Side-chain changes in a minibinder for an SRPBCC family protein

The starting design is a 67-residue minibinder whose two helices, joined by a short loop, lie against an SRPBCC family protein from a Flavobacteriales bacterium. All structures and binding effects described here come from computation, not from measurement.

Target: MNSGSTAKMARRSGDRRAIALNGNNEMKDHVIERRILLPIRQKEAWDFFSTPMNLARITPEDMRFEILTEHPERPIFSGMHITYRVRPLFRVPMTWRTEIREVEAPFAFTDAQINGPFAKWEHEHSFVGTPHGIRVVDRVVYRLPFGMLGRLMHTLVVKSRVEAIFDHREKVLRAIFALK

Starting binder: MSELEEIEKFLKEYLKYKDENGDKYAEEYAAKSDDPEEYLRFADVFNKTSRRVVEKKIREIRREMRQ

The binder's first helix lays F10, Y14, Y17, K18, Y25 and Y29 along the target's largely hydrophobic stretch from P145 to L152. The second presents F42 and F46 to a greasy surface that includes target L89, F90, V92, M94, F146 and M153. Around the turn the chemistry is polar, with binder D34 and E38 forming salt bridges to target R97 and R85. Each step is compared with the baseline, the best design up to that point.

1. Introducing Y to I at position 17, D to S at position 34 and F to K at position 42 sharply lowers the binder's predicted affinity. The variant cannot be placed reliably, so only the old contacts are informative. Binder Y17 covers target M148 and L149, D34 pairs with target R97, and F42 sits among target L89, F90, V92, M94 and F146. Removing a salt bridge and pushing a charge into a hydrophobic patch both look costly, but their effects cannot be separated here.

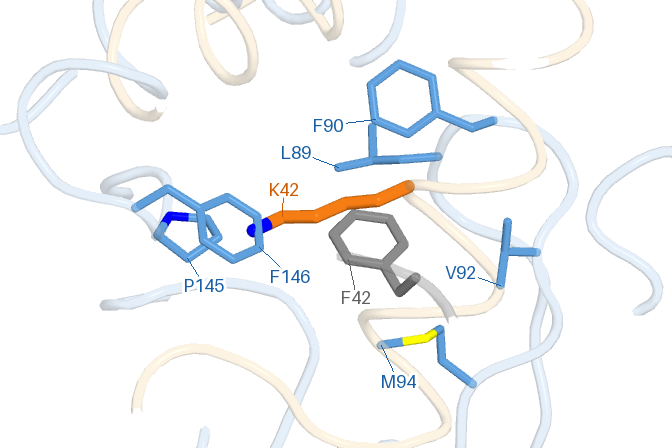
F to K at position 42, overlaid on the earlier pose near target L89, F90, V92, M94 and F146, with the old side chain gray, the new one orange and target residues blue. Only one of the repeated predictions is pictured each time, with dashes for its possible hydrogen bonds; the description keeps to bonds found in a majority of the models.

2. Carrying Y to I at position 17 alone, the design is probably a far weaker binder than the baseline. Again there is no trustworthy pose. Isoleucine is hydrophobic but short and branched, and presumably cannot cover target M148 and L149 as the ring does. This substitution could by itself account for step 1.

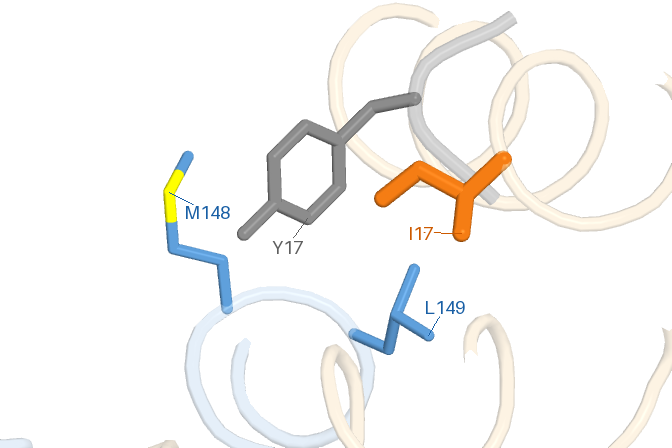
Y to I at position 17, overlaid on the earlier pose beside target M148 and L149.

3. When K to M at position 18, K to A at position 24 and S to M at position 33 are applied, binding should weaken. Binder M18 keeps the lysine's contact with target L149, position 24 stays clear of the target, and Y17 picks up target L21. Binder M33 settles against target N115 while D34 loses its packing there, so the methionine may crowd its neighbour, though no single substitution can be blamed.

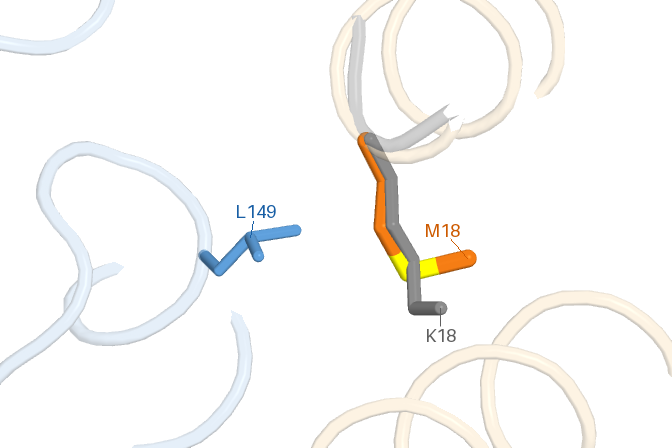
K to M at position 18 beside target L149, with the old binder overlaid on the new pose.

4. Following F to Y at position 46, the complex is predicted to be less stable. The ring still meets target F90, F146 and M153 but loses L149 and G150, and a new contact between binder L11 and target L152 does not compensate. The hydroxyl probably fits poorly in this close, nonpolar site.

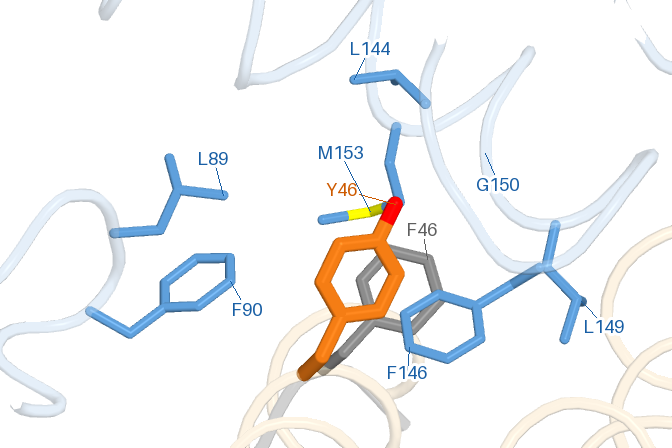
F to Y at position 46 among target F90, F146, L149, G150 and M153.

5. Introducing L to S at position 11, A to L at position 26 and D to Y at position 34 greatly lowers predicted affinity and leaves the pose uncertain. In the baseline, binder L11 and A26 only graze target L152 and F146, respectively, whereas D34 holds target R97 and N115. Losing the aspartate is a natural suspect, although added bulk at 26 or a polar residue at 11 could also contribute.

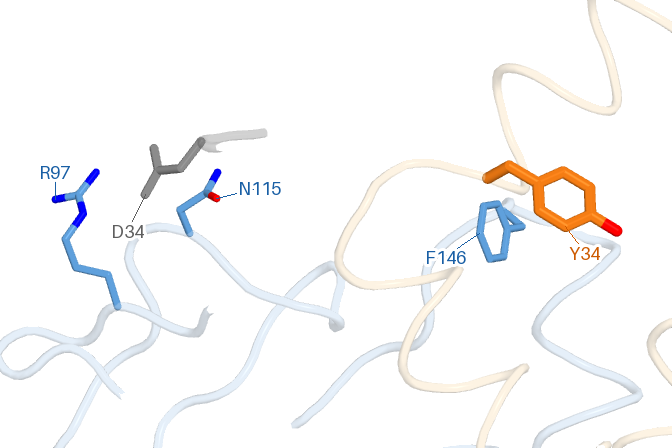
D to Y at position 34, overlaid on the earlier pose near target R97, N115 and F146.

6. Carrying G to P at position 22, the design probably binds about as well as the baseline. The glycine only brushes target L149, the proline makes no lasting contact, and binder V53 gains target M153. Proline often disrupts helices, but no net cost appears here. The starting design remains the baseline.

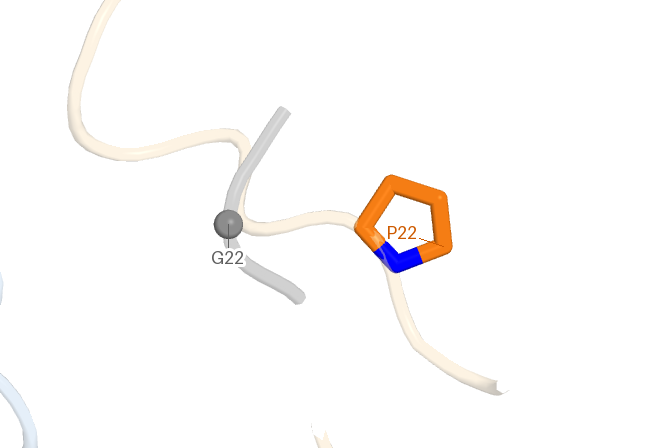
G to P at position 22, with the old binder overlaid on the new pose and no target residue near enough to show.

7. When S to R at position 33 is applied, binding should strengthen. The serine hardly reaches target N115, but the long arginine hydrogen-bonds to the backbone of target G116 and F118, plausibly fastening the binder's loop to the target's. Binder Y39 also gains target P117, while Y25 slips off target F146. This becomes the baseline.

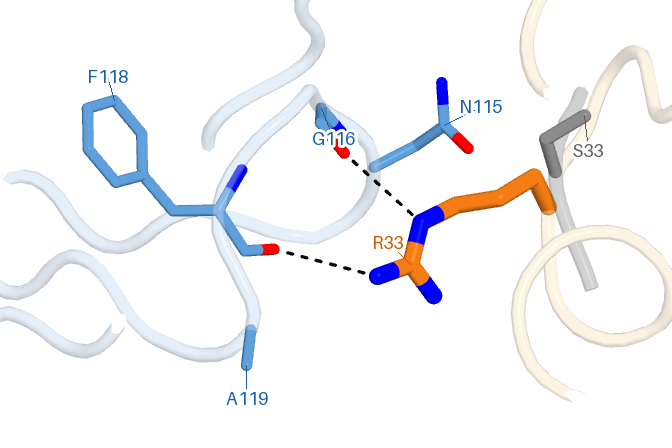
S to R at position 33 beside target N115, G116 and F118.

8. Following V to F at position 54, the modelled complex is less stable. The ring packs against target L152 and L156, which the valine only skims, but the binder shifts. Although its S50 gains target L149, Y14 loses target L152, T49 loses target M153, and Y29 loses a hydrogen bond to the backbone of target F146. The larger side chain seems to act as a wedge.

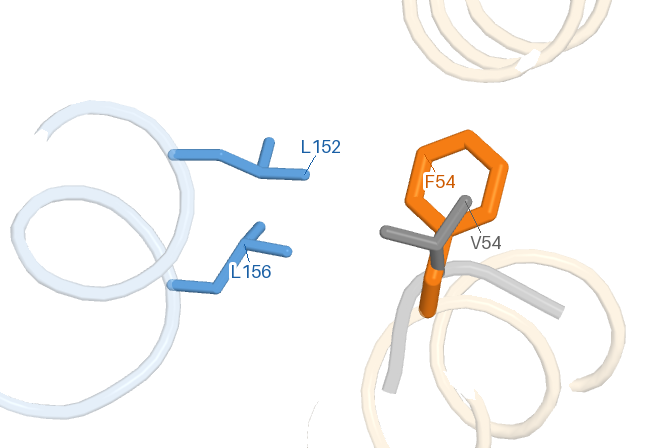
V to F at position 54 against target L152 and L156.

9. Introducing S to A at position 50 raises predicted affinity. Both residues touch target M153, but alanine favors a helix and spares this nonpolar contact a hydroxyl, which may let the binder seat better. Consistent with that, binder F10 packs against target L152, Y17 meets target L149, and Y14 hydrogen-bonds to that leucine's backbone, restoring contacts seen at the start. The alanine joins R33 in the baseline.

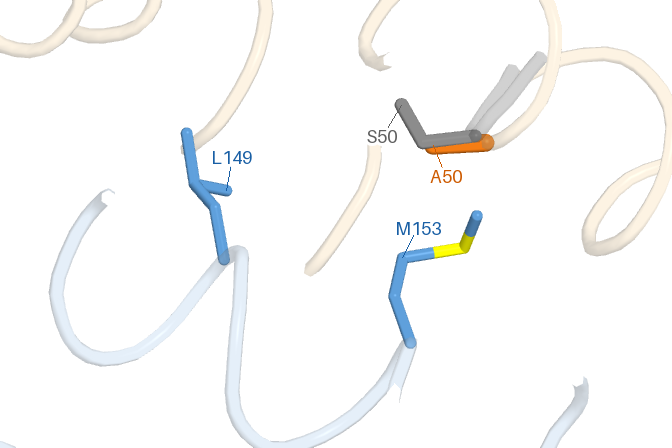
S to A at position 50 near target L149 and M153.

10. Carrying K to L at position 18, Y to L at position 25 and N to F at position 47, the design is probably a stronger binder than the baseline. Binder L18 keeps contact with target L149. Binder L25 largely withdraws from target F146 and L149, while F47 covers both, far more fully than the asparagine, so one ring may be taking over from another. Binder Y14 gains target M148, and Y29 gains packing and a backbone hydrogen bond at target P117. Against that, E38 and Y39 each give up a hydrogen bond, and Y39 leaves target F146. The gain belongs to the set, and all three are carried forward.

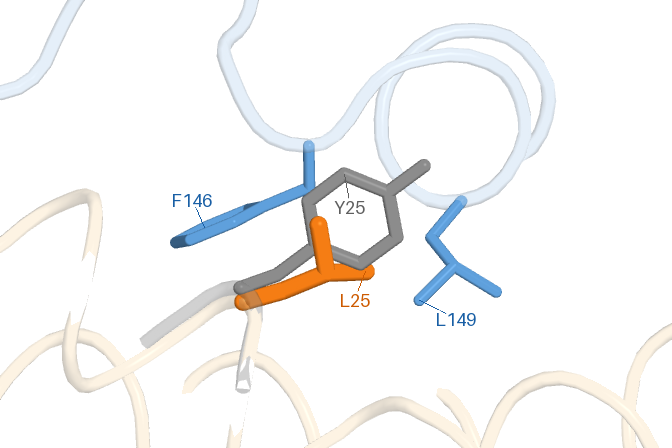
Y to L at position 25 near target F146 and L149, with the old binder overlaid on the new pose.

11. When E to R at position 64 is applied, binding should persist essentially unchanged. The glutamate's salt bridge to target R16 disappears, and the arginine finds no regular partner. A pair near the end of the helix is probably exposed to water and worth little. The baseline keeps E64.

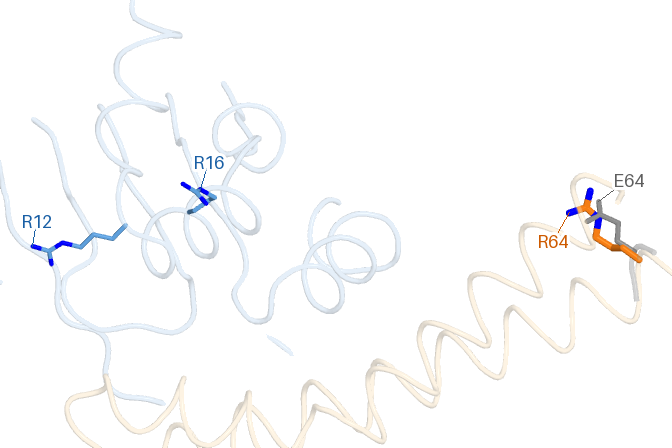
E to R at position 64 near target R12 and R16.

12. Following F to Q at position 47, the complex is expected to be less stable. The polar glutamine makes no persistent contact where the ring covers target F146 and L149. This supports the idea that binder F47 contributes to the gain in step 10.

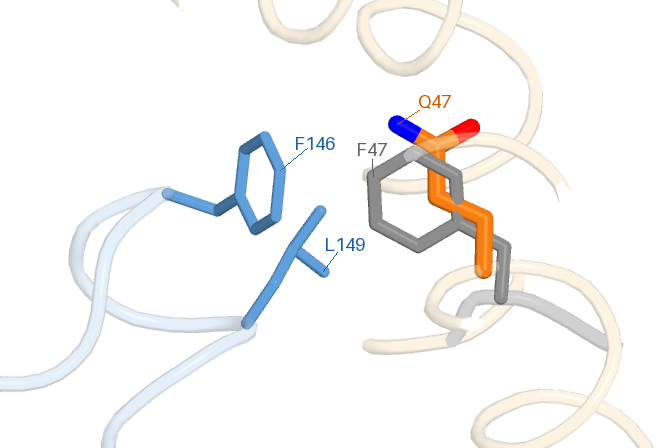
F to Q at position 47 beside target F146 and L149.

13. Introducing L to V at position 18 lowers predicted affinity. Valine still touches target L149, but binder Y14 and Y17 lose target M148, and F46 loses target G150. Shorter and less suited to a helix, valine may disturb how the neighbouring rings sit.

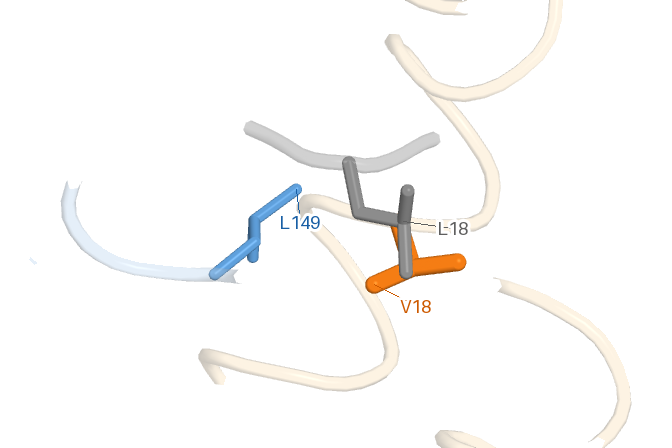
L to V at position 18 against target L149.

14. Carrying K to E at position 57, the design probably binds no differently from the baseline. The lysine pairs with target D15, and the glutamate pairs with the adjacent R16 instead. With both charges on offer, one salt bridge apparently replaces the other. The baseline keeps K57.

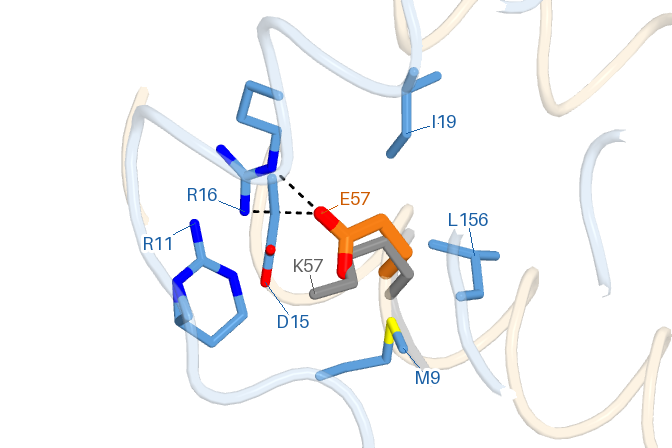
K to E at position 57 near target D15 and R16.

15. When A to S at position 26 is applied, binding should stay about the same. Neither side chain holds on to the target, and binder Y39 loses target P117 at no evident cost. The serine is not adopted.

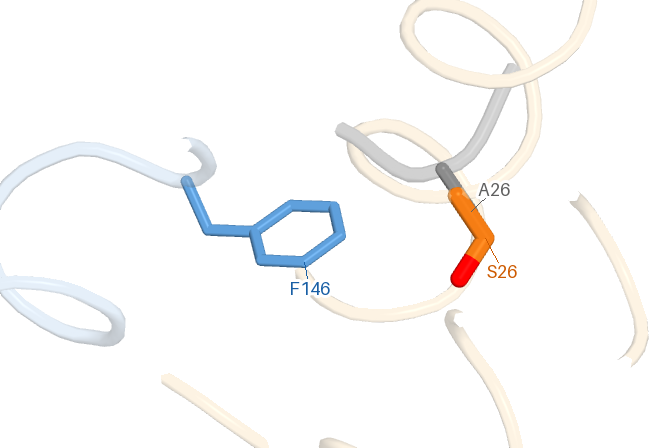
A to S at position 26 near target F146.

16. Following A to G at position 26, the predicted complex is about equally stable. Glycine just brushes target F146, while binder R33 gains packing and D34 a hydrogen bond at target N115, without clear benefit. Small residues seem interchangeable here, and the alanine stays.

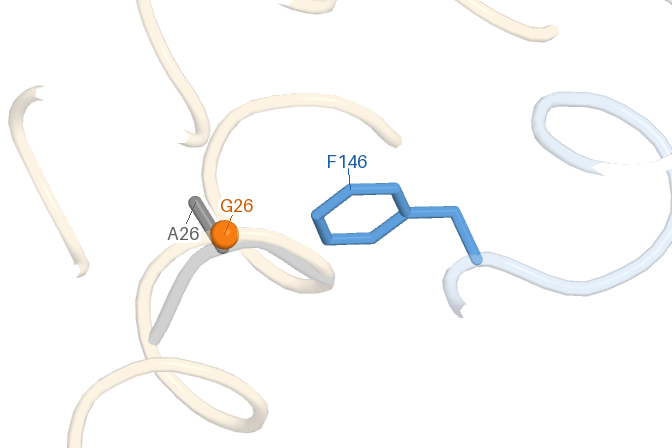
A to G at position 26 near target F146.

The best design is the one from step 10, predicted to bind far better than the start, with a confidently modelled interface. It carries L18, L25, R33, F47 and A50.

Final binder: MSELEEIEKFLKEYLKYLDENGDKLAEEYAAKRDDPEEYLRFADVFFKTARRVVEKKIREIRREMRQ

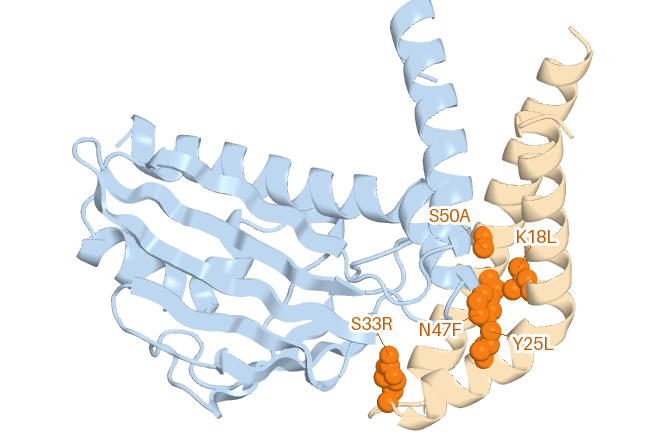
The final complex, with the target pale blue, the binder pale orange and the side chains that differ from the start as orange spheres.

For this target, the predictions favor close hydrophobic coverage of F146, M148, L149 and M153. On the binder, that means tyrosine over isoleucine at 17, leucine over valine at 18, phenylalanine at 46 and 47, and alanine over serine at 50. Binder Y14, Y29 and F42 also make extensive contacts, though none is tested alone.

At the turn, the predictions favor arginine at binder position 33, reaching the backbone of target G116 and F118. The acidic D34 and E38 look worth keeping opposite target R97 and R85, although that rests mainly on their contacts. Binder positions 57 and 64 each tolerate a charge reversal, and 26 accepts small residues. The changes to avoid are polar groups at 46 or 47, short branched side chains at 17 or 18, and bulk at 54, where extra local contact appears to unseat the rest of the interface.